# Designing a minibinder against Piso0_005636

The target is the Piso0_005636 protein of Pichia sorbitophila.

Target sequence: MSSYSTVKATNWRFVELGRVVLINNKDLGAIVEIIDQRRVLIDGPKIQRQAIALTKVVLTPIVLPNLPRGARTGTVTKKWAAADIDAKWAATAWSKKLASRQRRADLTDFERFQVLVLKKQRRYAVKKAIAKA

Starting binder: DDYEELSPEERARRNARMWAIFDRVMEELMEELEANPDASDEEADEIEYRYQARYMRELARVP

Modelled complex:
Amino acid sequence: MSSYSTVKATNWRFVELGRVVLINNKDLGAIVEIIDQRRVLIDGPKIQRQAIALTKVVLTPIVLPNLPRGARTGTVTKKWAAADIDAKWAATAWSKKLASRQRRADLTDFERFQVLVLKKQRRYAVKKAIAKA
Amino acid sequence: DDYEELSPEERARRNARMWAIFDRVMEELMEELEANPDASDEEADEIEYRYQARYMRELARVP
């Protein structure tokens, strides 16, 4: 996993109240407050309100309109639903690919278990597979 | 820095450039993942992070 330590100053232009960001390649949040040049406060219906470094988010083109500074979670959730953010995100190719990967990962966990059982039956290196986390 | 100085029209134009980059990078990511259907979860994650890093670099170049 490559590390990347700073957001360049020109990305600052896309950091604004209401900007929807992707974290952990999974969850969406909206910027509710800008802490400094490197960190923002995010909140959303599926995440807990948290401070996060801009290097750890993907800035999406989706923006919650008219979000007040420091908006509470209830306000964020209400505006999120009103702006139909989940539908806008679901329409993107990126969200569709992420959803496809999640379904594959779920199947792979089950299939990995089945493979481990078969390898044990054939005296394969099952201990190595089990020990790998 | 210039966070609050854009007019609504300027903000919309910049966001349109952002959409163009987002869509293009995602299309290329999808093509690479489809070209590697047997990629492990780790390999797919590495591919995604390369494209995420590229996306962020391209955003930095938007005027």
């Amino acid at each position: 996993m490559s590390s990347y330590s700073t957001v360049k100053a020109t990305n600052w232009r896309f950091v604004e109240l209401g900007r929807v960001v992707l974290i952990n390649n999974k969850d969406l949040g909206a910027i509710v407050e800008i802490i400094d040049q490197r960190r923002v406060l995010i909140d959303g219906p599926k995440i807990q309100r948290q401070a996060i470094a801009l290097t750890k988010v993907v800035l999406t083109p989706i923006v919650l309109p008219n979000l007040p500074r420091g908006a509470r979670t209830g306000t964020v959730t209400k505006k999120w639903a009103a702006a139909d953010i989940d539908a806008k995100w679901a329409a993107t190719a990126w969200s569709k690919k992420l959803a496809s990967r999640q379904r594959r990962a779920d199947l792979t966990d089950f299939e990995r278990f089945q493979v481990l059982v078969l390898k044990k039956q054939r005296r394969y290196a099952v201990k190595k597979a089990i020990a790998k986390a | 820095d210039d966070y609050e100085e854009l007019s609504p029209e300027e903000r919309a134009r910049r966001n349109a450039r952002m959409w163009a980059i987002f869509d293009r990078v995602m299309e290329e990511l999808m093509e690479e993942l489809e070209a590697n259907p047997d990629a492990s979860d780790e390999e797919a994650d590495e591919i995604e992070y390369r494209y995420q890093a590229r996306y962020m670099r391209e955003l930095a170049r938007v005027p």

None of these binders has been made or assayed, so every structure and outcome is a computational prediction.

## R14Q, D41R and A44K

Together, R14Q, D41R and A44K are predicted to be tolerated. In the binder's first helix, Q14 keeps its contact with target F14 and escapes the like charge of target R13. In the second helix, R41 and K44 find no steady partner. Binder M18 also loses target L59 and T60, and the starting binder remains the working design.

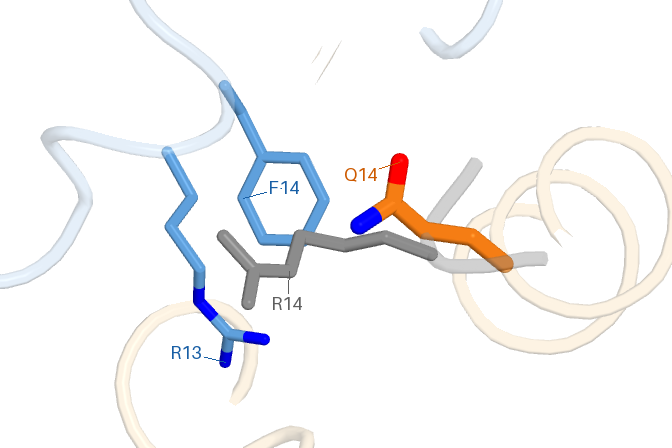
R14Q beside target R13 and F14, with the old side chain gray, the new one orange and target residues blue. Only one of the repeated predictions is pictured each time, with dashes for its possible hydrogen bonds; the discussion ignores those that don't recur across predictions.

## M18I and F22W

M18I with F22W leaves the modelled interface about as good as before. I18 retains target F14 and P61 but gives up R19, L59 and T60, while the larger W22 adds target T60 to its contacts. These first-helix changes may offset each other; neither is kept.

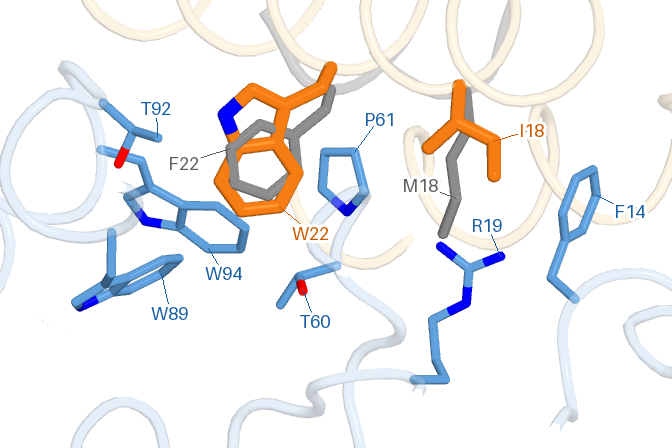
F22W and M18I with target F14, R19, T60, P61, W89, T92 and W94.

## R14W and V62M

The R14W, V62M mutant performs about the same in silico, though its placement is uncertain. R14 and the binder's loop residue V62 both touch target R13 and F14, but what their replacements do is unknown. The working design stands.

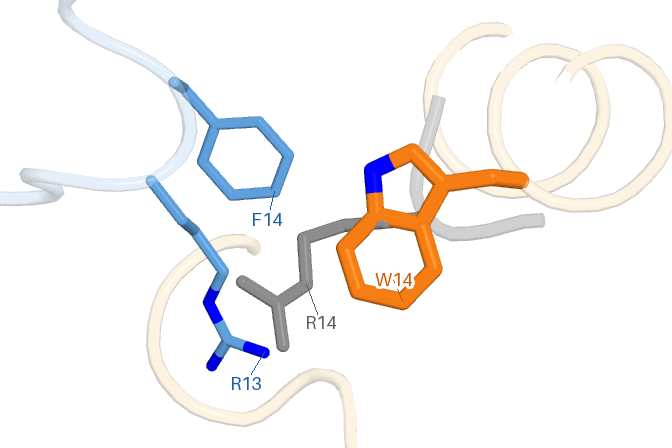
R14W near target R13 and F14.

## D41A and Y55I

D41A plus Y55I is predicted to bind worse, has no reliable docking position and is dropped. D41 only grazes the target, whereas Y55, in the second helix, rests against target V58 and L59 and hydrogen-bonds to the latter's backbone. Isoleucine has no hydroxyl or ring, making it the likelier culprit.

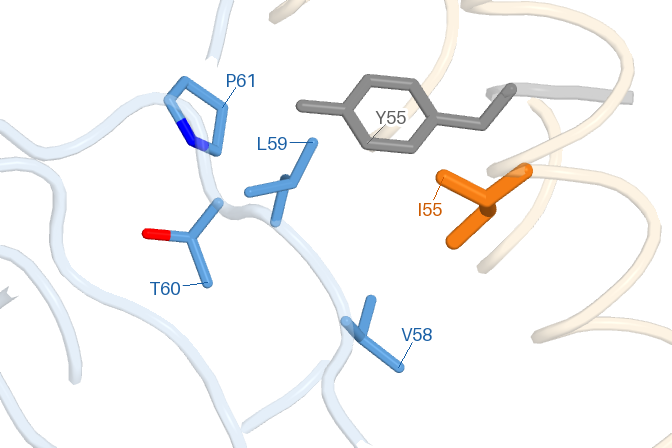
Y55I with target V58, L59, T60 and P61.

## M18A and Q52L

With M18A and Q52L, the modelled interface improves greatly. The binder shifts, and where Q52 touches only target V58, L52 nestles among target Y4, L22, V58 and W94. Leucine plausibly suits this hydrophobic patch better than a polar amide does. A18 still meets target F14 and P61, and its small size may permit the shift. Binder W19 gains a hydrogen bond to the backbone of target P61, and binder Y49 reaches target S2 and Y4. The credit cannot be divided, and this mutant becomes the working design.

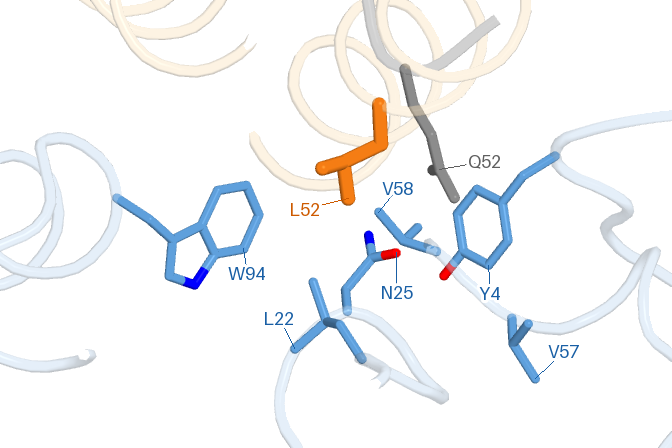
Q52L among target Y4, L22, N25, V57, V58 and W94.

## R11Y and M56Y

R11Y and M56Y are predicted to be severely damaging and are discarded. Tyrosine cannot reproduce the salt bridge from binder R11 to target E16, and may be too rigid to replace M56 against target Y4, S5, V58 and L59. The mutant's position is too uncertain to check this.

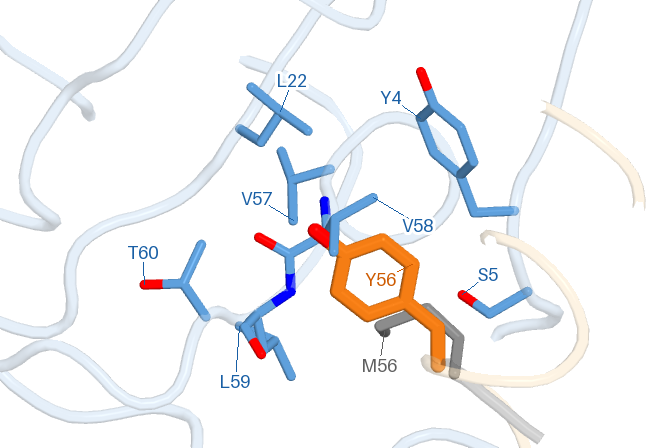
M56Y, overlaid on the earlier pose, with target Y4, S5, L22 and V57 to T60.

## Y55T and A60Y

The Y55T, A60Y mutant is expected to be a far weaker binder and is set aside without a trustworthy placement. Threonine is probably too short to reach the backbone of target L59 as Y55 does, and tyrosine may crowd the spot where binder A60 meets target A9.

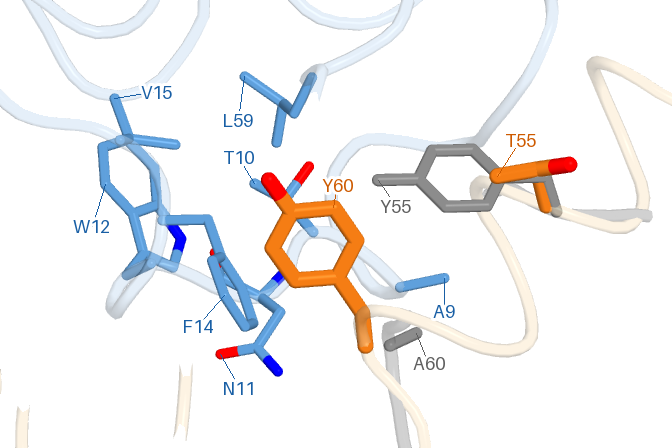
Y55T and A60Y, overlaid on the earlier pose, with target A9 to W12, F14, V15 and L59.

## R14Y, F22N and Y55R

Combining R14Y, F22N and Y55R gives a mutant that underperforms badly in silico, docks ambiguously and is not retained. Position 14 has accepted other residues, so suspicion falls on the two lost rings: F22 lies against target P61, W89 and T92, and Y55 against target V58 and L59. Polar side chains probably suit these largely nonpolar surfaces poorly.

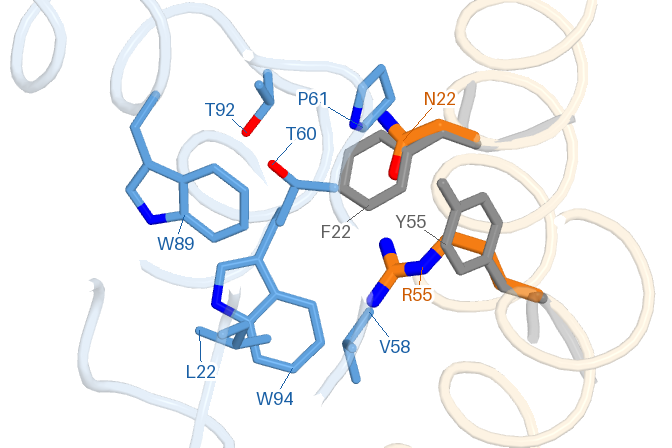
Y55R and F22N, overlaid on the earlier pose, with target L22, V58, T60, P61, W89, T92 and W94.

## Y3Q, W19Y and F22L

Y3Q, W19Y and F22L together are predicted to bind much worse and are rejected. The binder's loop residue Y3 only brushes the target, but W19 and F22 jointly cover target P61 and T92. Smaller side chains may leave that surface poorly covered, although the mutant yields no dependable structure.

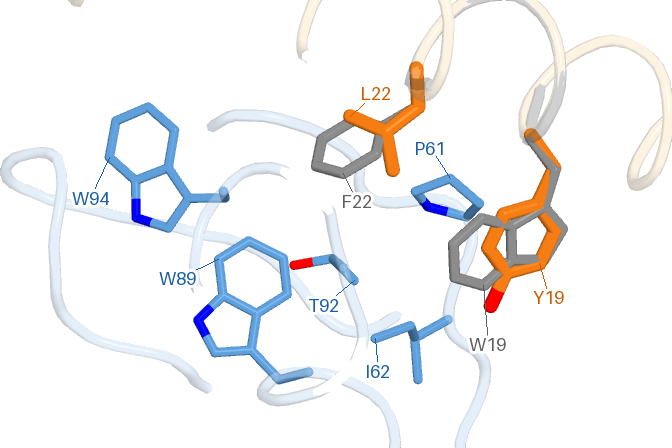
F22L and W19Y, overlaid on the earlier pose, with target P61, I62, W89, T92 and W94.

## L33I and E48R

The modelled interface deteriorates sharply with L33I and E48R, and both are left behind. I33 loses the contact L33 makes with target K97. In the second helix, R48 forfeits the salt bridge from E48 to that same lysine and brings positive charge near target R101, which likely repels it. Binder Y49 and L52 also lose target Y4.

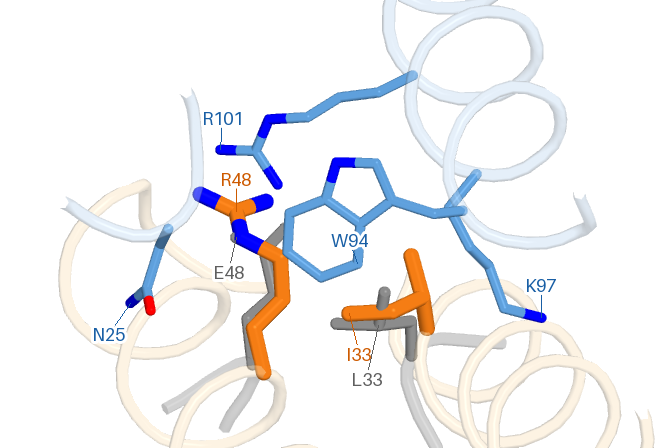
E48R and L33I with target N25, W94, K97 and R101.

## A44V and L59Y

A44V with L59Y is expected to be a much weaker binder, so the working design holds. A44 scarcely reaches target R101, while binder L59 fits against target F14 and L59. Tyrosine may be too bulky there, but the mutant cannot be placed with confidence.

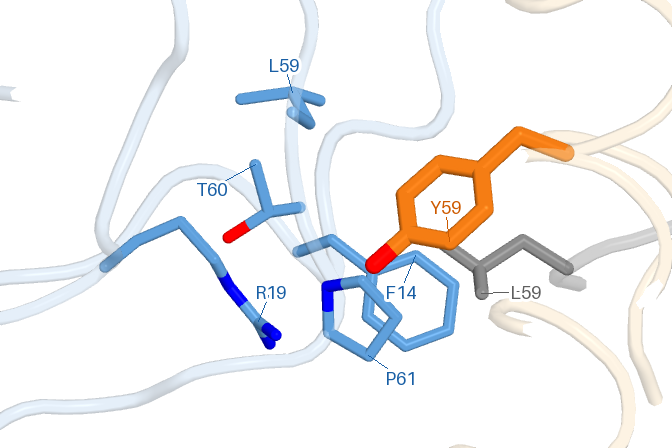
Binder L59Y with target F14, R19, L59, T60 and P61.

## Y49Q and M56F

The pair Y49Q and M56F is predicted to be highly damaging and is abandoned, its binding mode unresolved. Glutamine removes the ring that lies along target S2, S3 and Y4. As with M56Y, an aromatic residue at 56 may fit against target V58 and L59 less easily than flexible methionine.

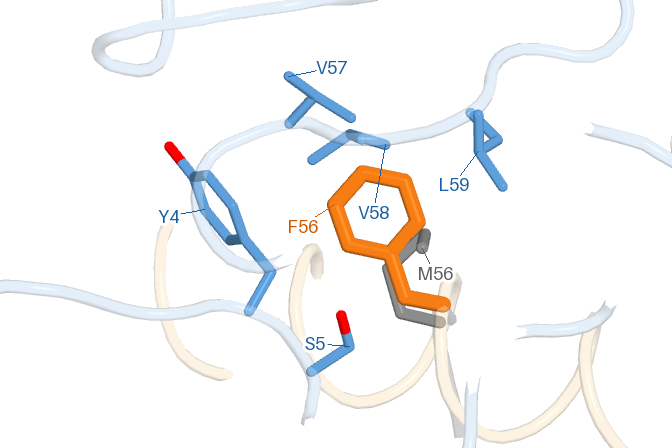
M56F, overlaid on the earlier pose, with target Y4, S5, V57, V58 and L59.

## N15Q and M26A

N15Q and M26A, both in the first helix, outperform the working design in silico and are adopted. Q15 preserves the hydrogen bonds to target R19 and the P61 backbone, and A26 still touches target A93 and W94. Binder F22 and V25 gain contact with target W94, while binder W19 loses its hydrogen bond. Trimming methionine may let the helix settle closer, though neither mutation is tested alone.

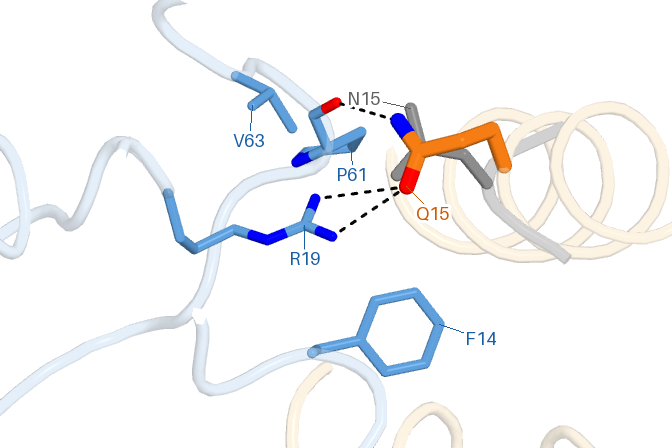
N15Q with target F14, R19, P61 and V63.

## D23E and E48D

The D23E, E48D mutant is predicted to bind worse and is not kept. E23 stays at the margin, near target T92 and A93. D48 adds a salt bridge to target K97 and a hydrogen bond to target N25 while keeping target R101. These gains do not explain the decline, but lost contacts might: binder A18 leaves target P61, V25 leaves target W94, and L52 leaves target L22.

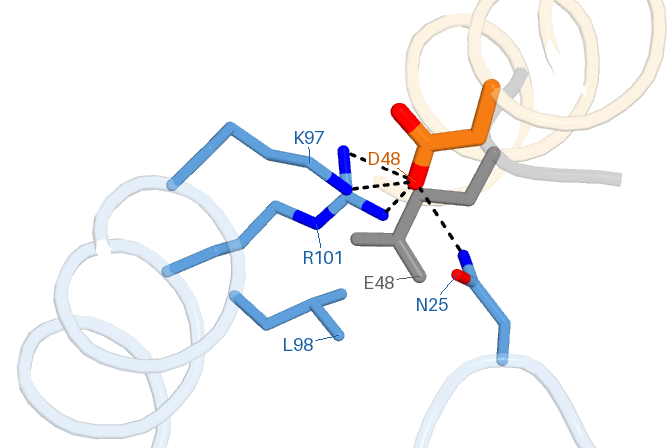
E48D with target N25, K97, L98 and R101.

## A26M and L52I

A26M plus L52I makes the modelled interface deteriorate steeply, and neither carries forward. The restored methionine loses target A93, and I52 keeps target V58 and W94 but loses Y4, L22 and N25. Isoleucine branches nearer the backbone than leucine, so shape probably matters here as well as hydrophobicity.

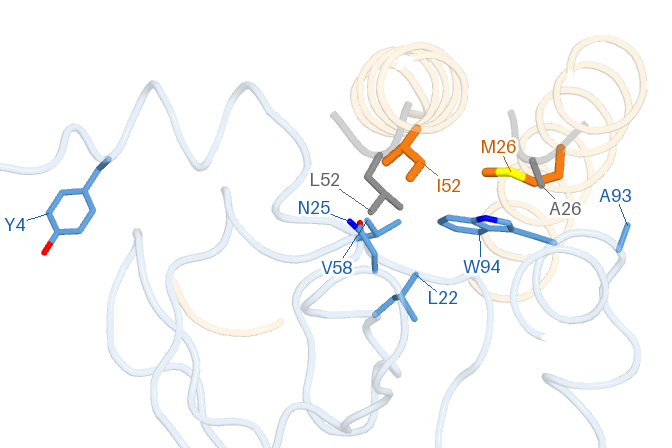
L52I and A26M with target Y4, L22, N25, V58, A93 and W94.

## L52N and L59M

With L52N and L59M, the binder underperforms heavily in silico, leaving the working design unchanged. N52 hydrogen-bonds to target N25 but loses target Y4, L22 and W94, apparently a poor trade. M59 holds target F14 but lets go of target L59, so both mutations remove hydrophobic contact.

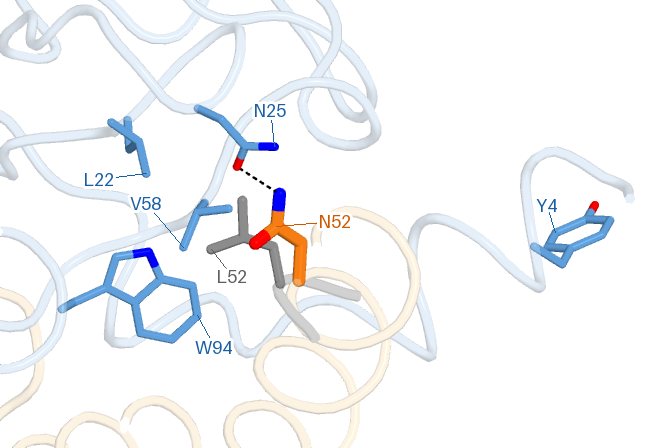
L52N with target Y4, L22, N25, V58 and W94.

## L29A, E46A and E48D

The L29A, E46A, E48D mutant is expected to be a stronger binder and becomes the working design. In the first helix, A29 keeps target W94 and adds K97. Position 46 has no steady contact before or after. D48 again engages target N25, K97 and R101, and now touches target W94, as does binder Y51, while binder V25 loses it. Since E48D fares worse alongside D23E, its value may depend on its neighbors, perhaps on room freed by A29.

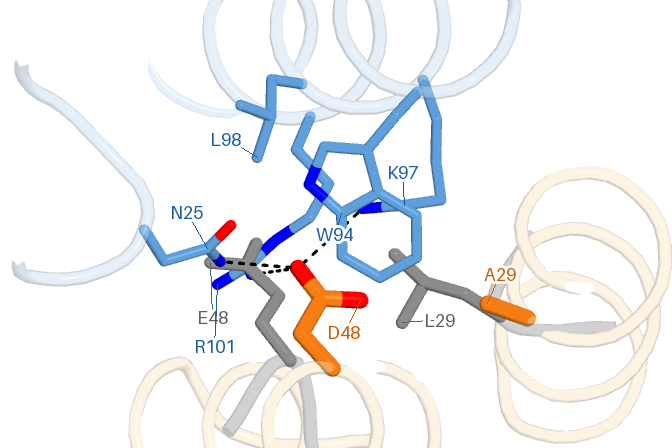
E48D and L29A with target N25, W94, K97, L98 and R101.

## D23F and M30Q

D23F and M30Q are predicted to be very damaging and are turned down. Phenylalanine puts a large hydrophobic group at the interface's edge near target A93, and glutamine replaces the methionine lying against target K97. Without a credible docked structure, the cause remains open.

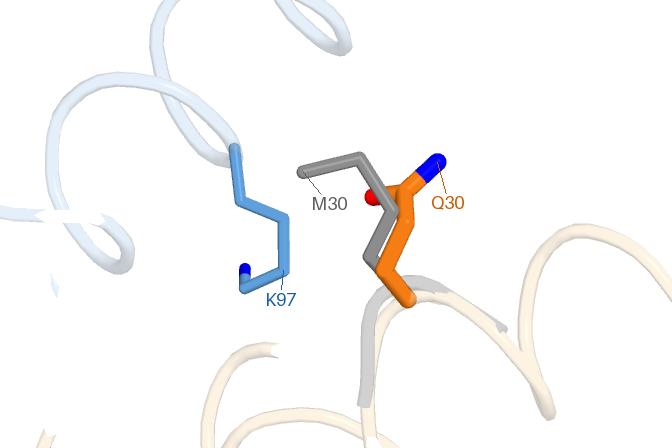
M30Q, overlaid on the earlier pose, beside target K97.

## R11K and E27L

R11K with E27L is predicted to be tolerated but brings no gain, and is not adopted. K11 loses the salt bridge to target E16 and also the like-charge approach to target R19, effects that may cancel. Binder position 27 has no steady contact either way.

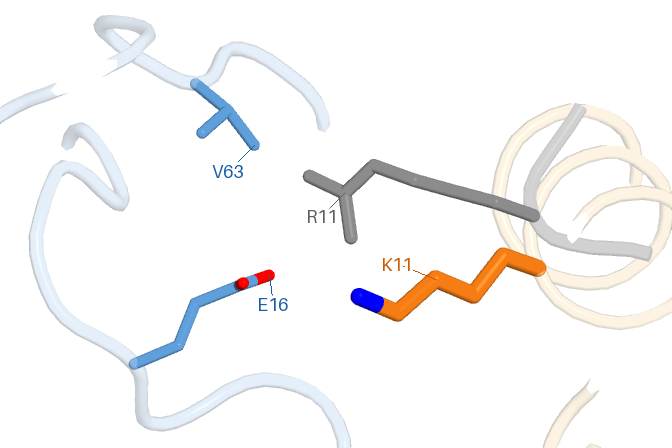
R11K with target E16 and V63.

## The final design

The best design carries N15Q, M18A, M26A, L29A, E46A, E48D and Q52L. It has a confidently modelled interface and is predicted to bind far better than the starting binder.

Final binder: DDYEELSPEERARRQARAWAIFDRVAEEAMEELEANPDASDEEADAIDYRYLARYMRELARVP

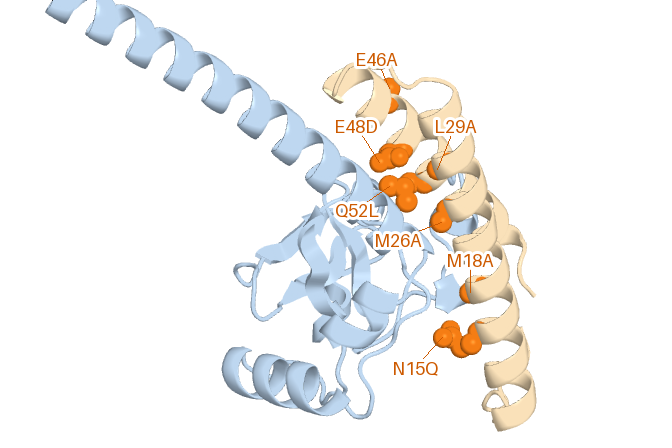
The whole final complex, with the target pale blue, the binder pale orange and side chains that differ from the start as orange spheres.

## What this target wants

Because the mutations come in groups, each positional preference is an inference. The predictions favor a hydrophobic center, with binder L52 against target L22, V58 and W94, continued by Y55, M56 and L59 along target V58, L59 and F14. On the first helix they favor large aromatics at 19 and 22 over target P61 and T92, an amide at 15 for target R19 and the P61 backbone, and alanine at 18, 26 and 29.

Near target K97 and R101, the predictions favor acidic residues such as binder D45 and D48, with M30 and L33 lying along the lysine. Binder positions 11, 14 and 27 appear more forgiving.

The models argue against positive charge at binder position 48, isoleucine or polar residues at 52, aromatic rings at 56, and replacing Y55 or L59. They also suggest that a new hydrogen bond or salt bridge is not worth the loss of hydrophobic contacts.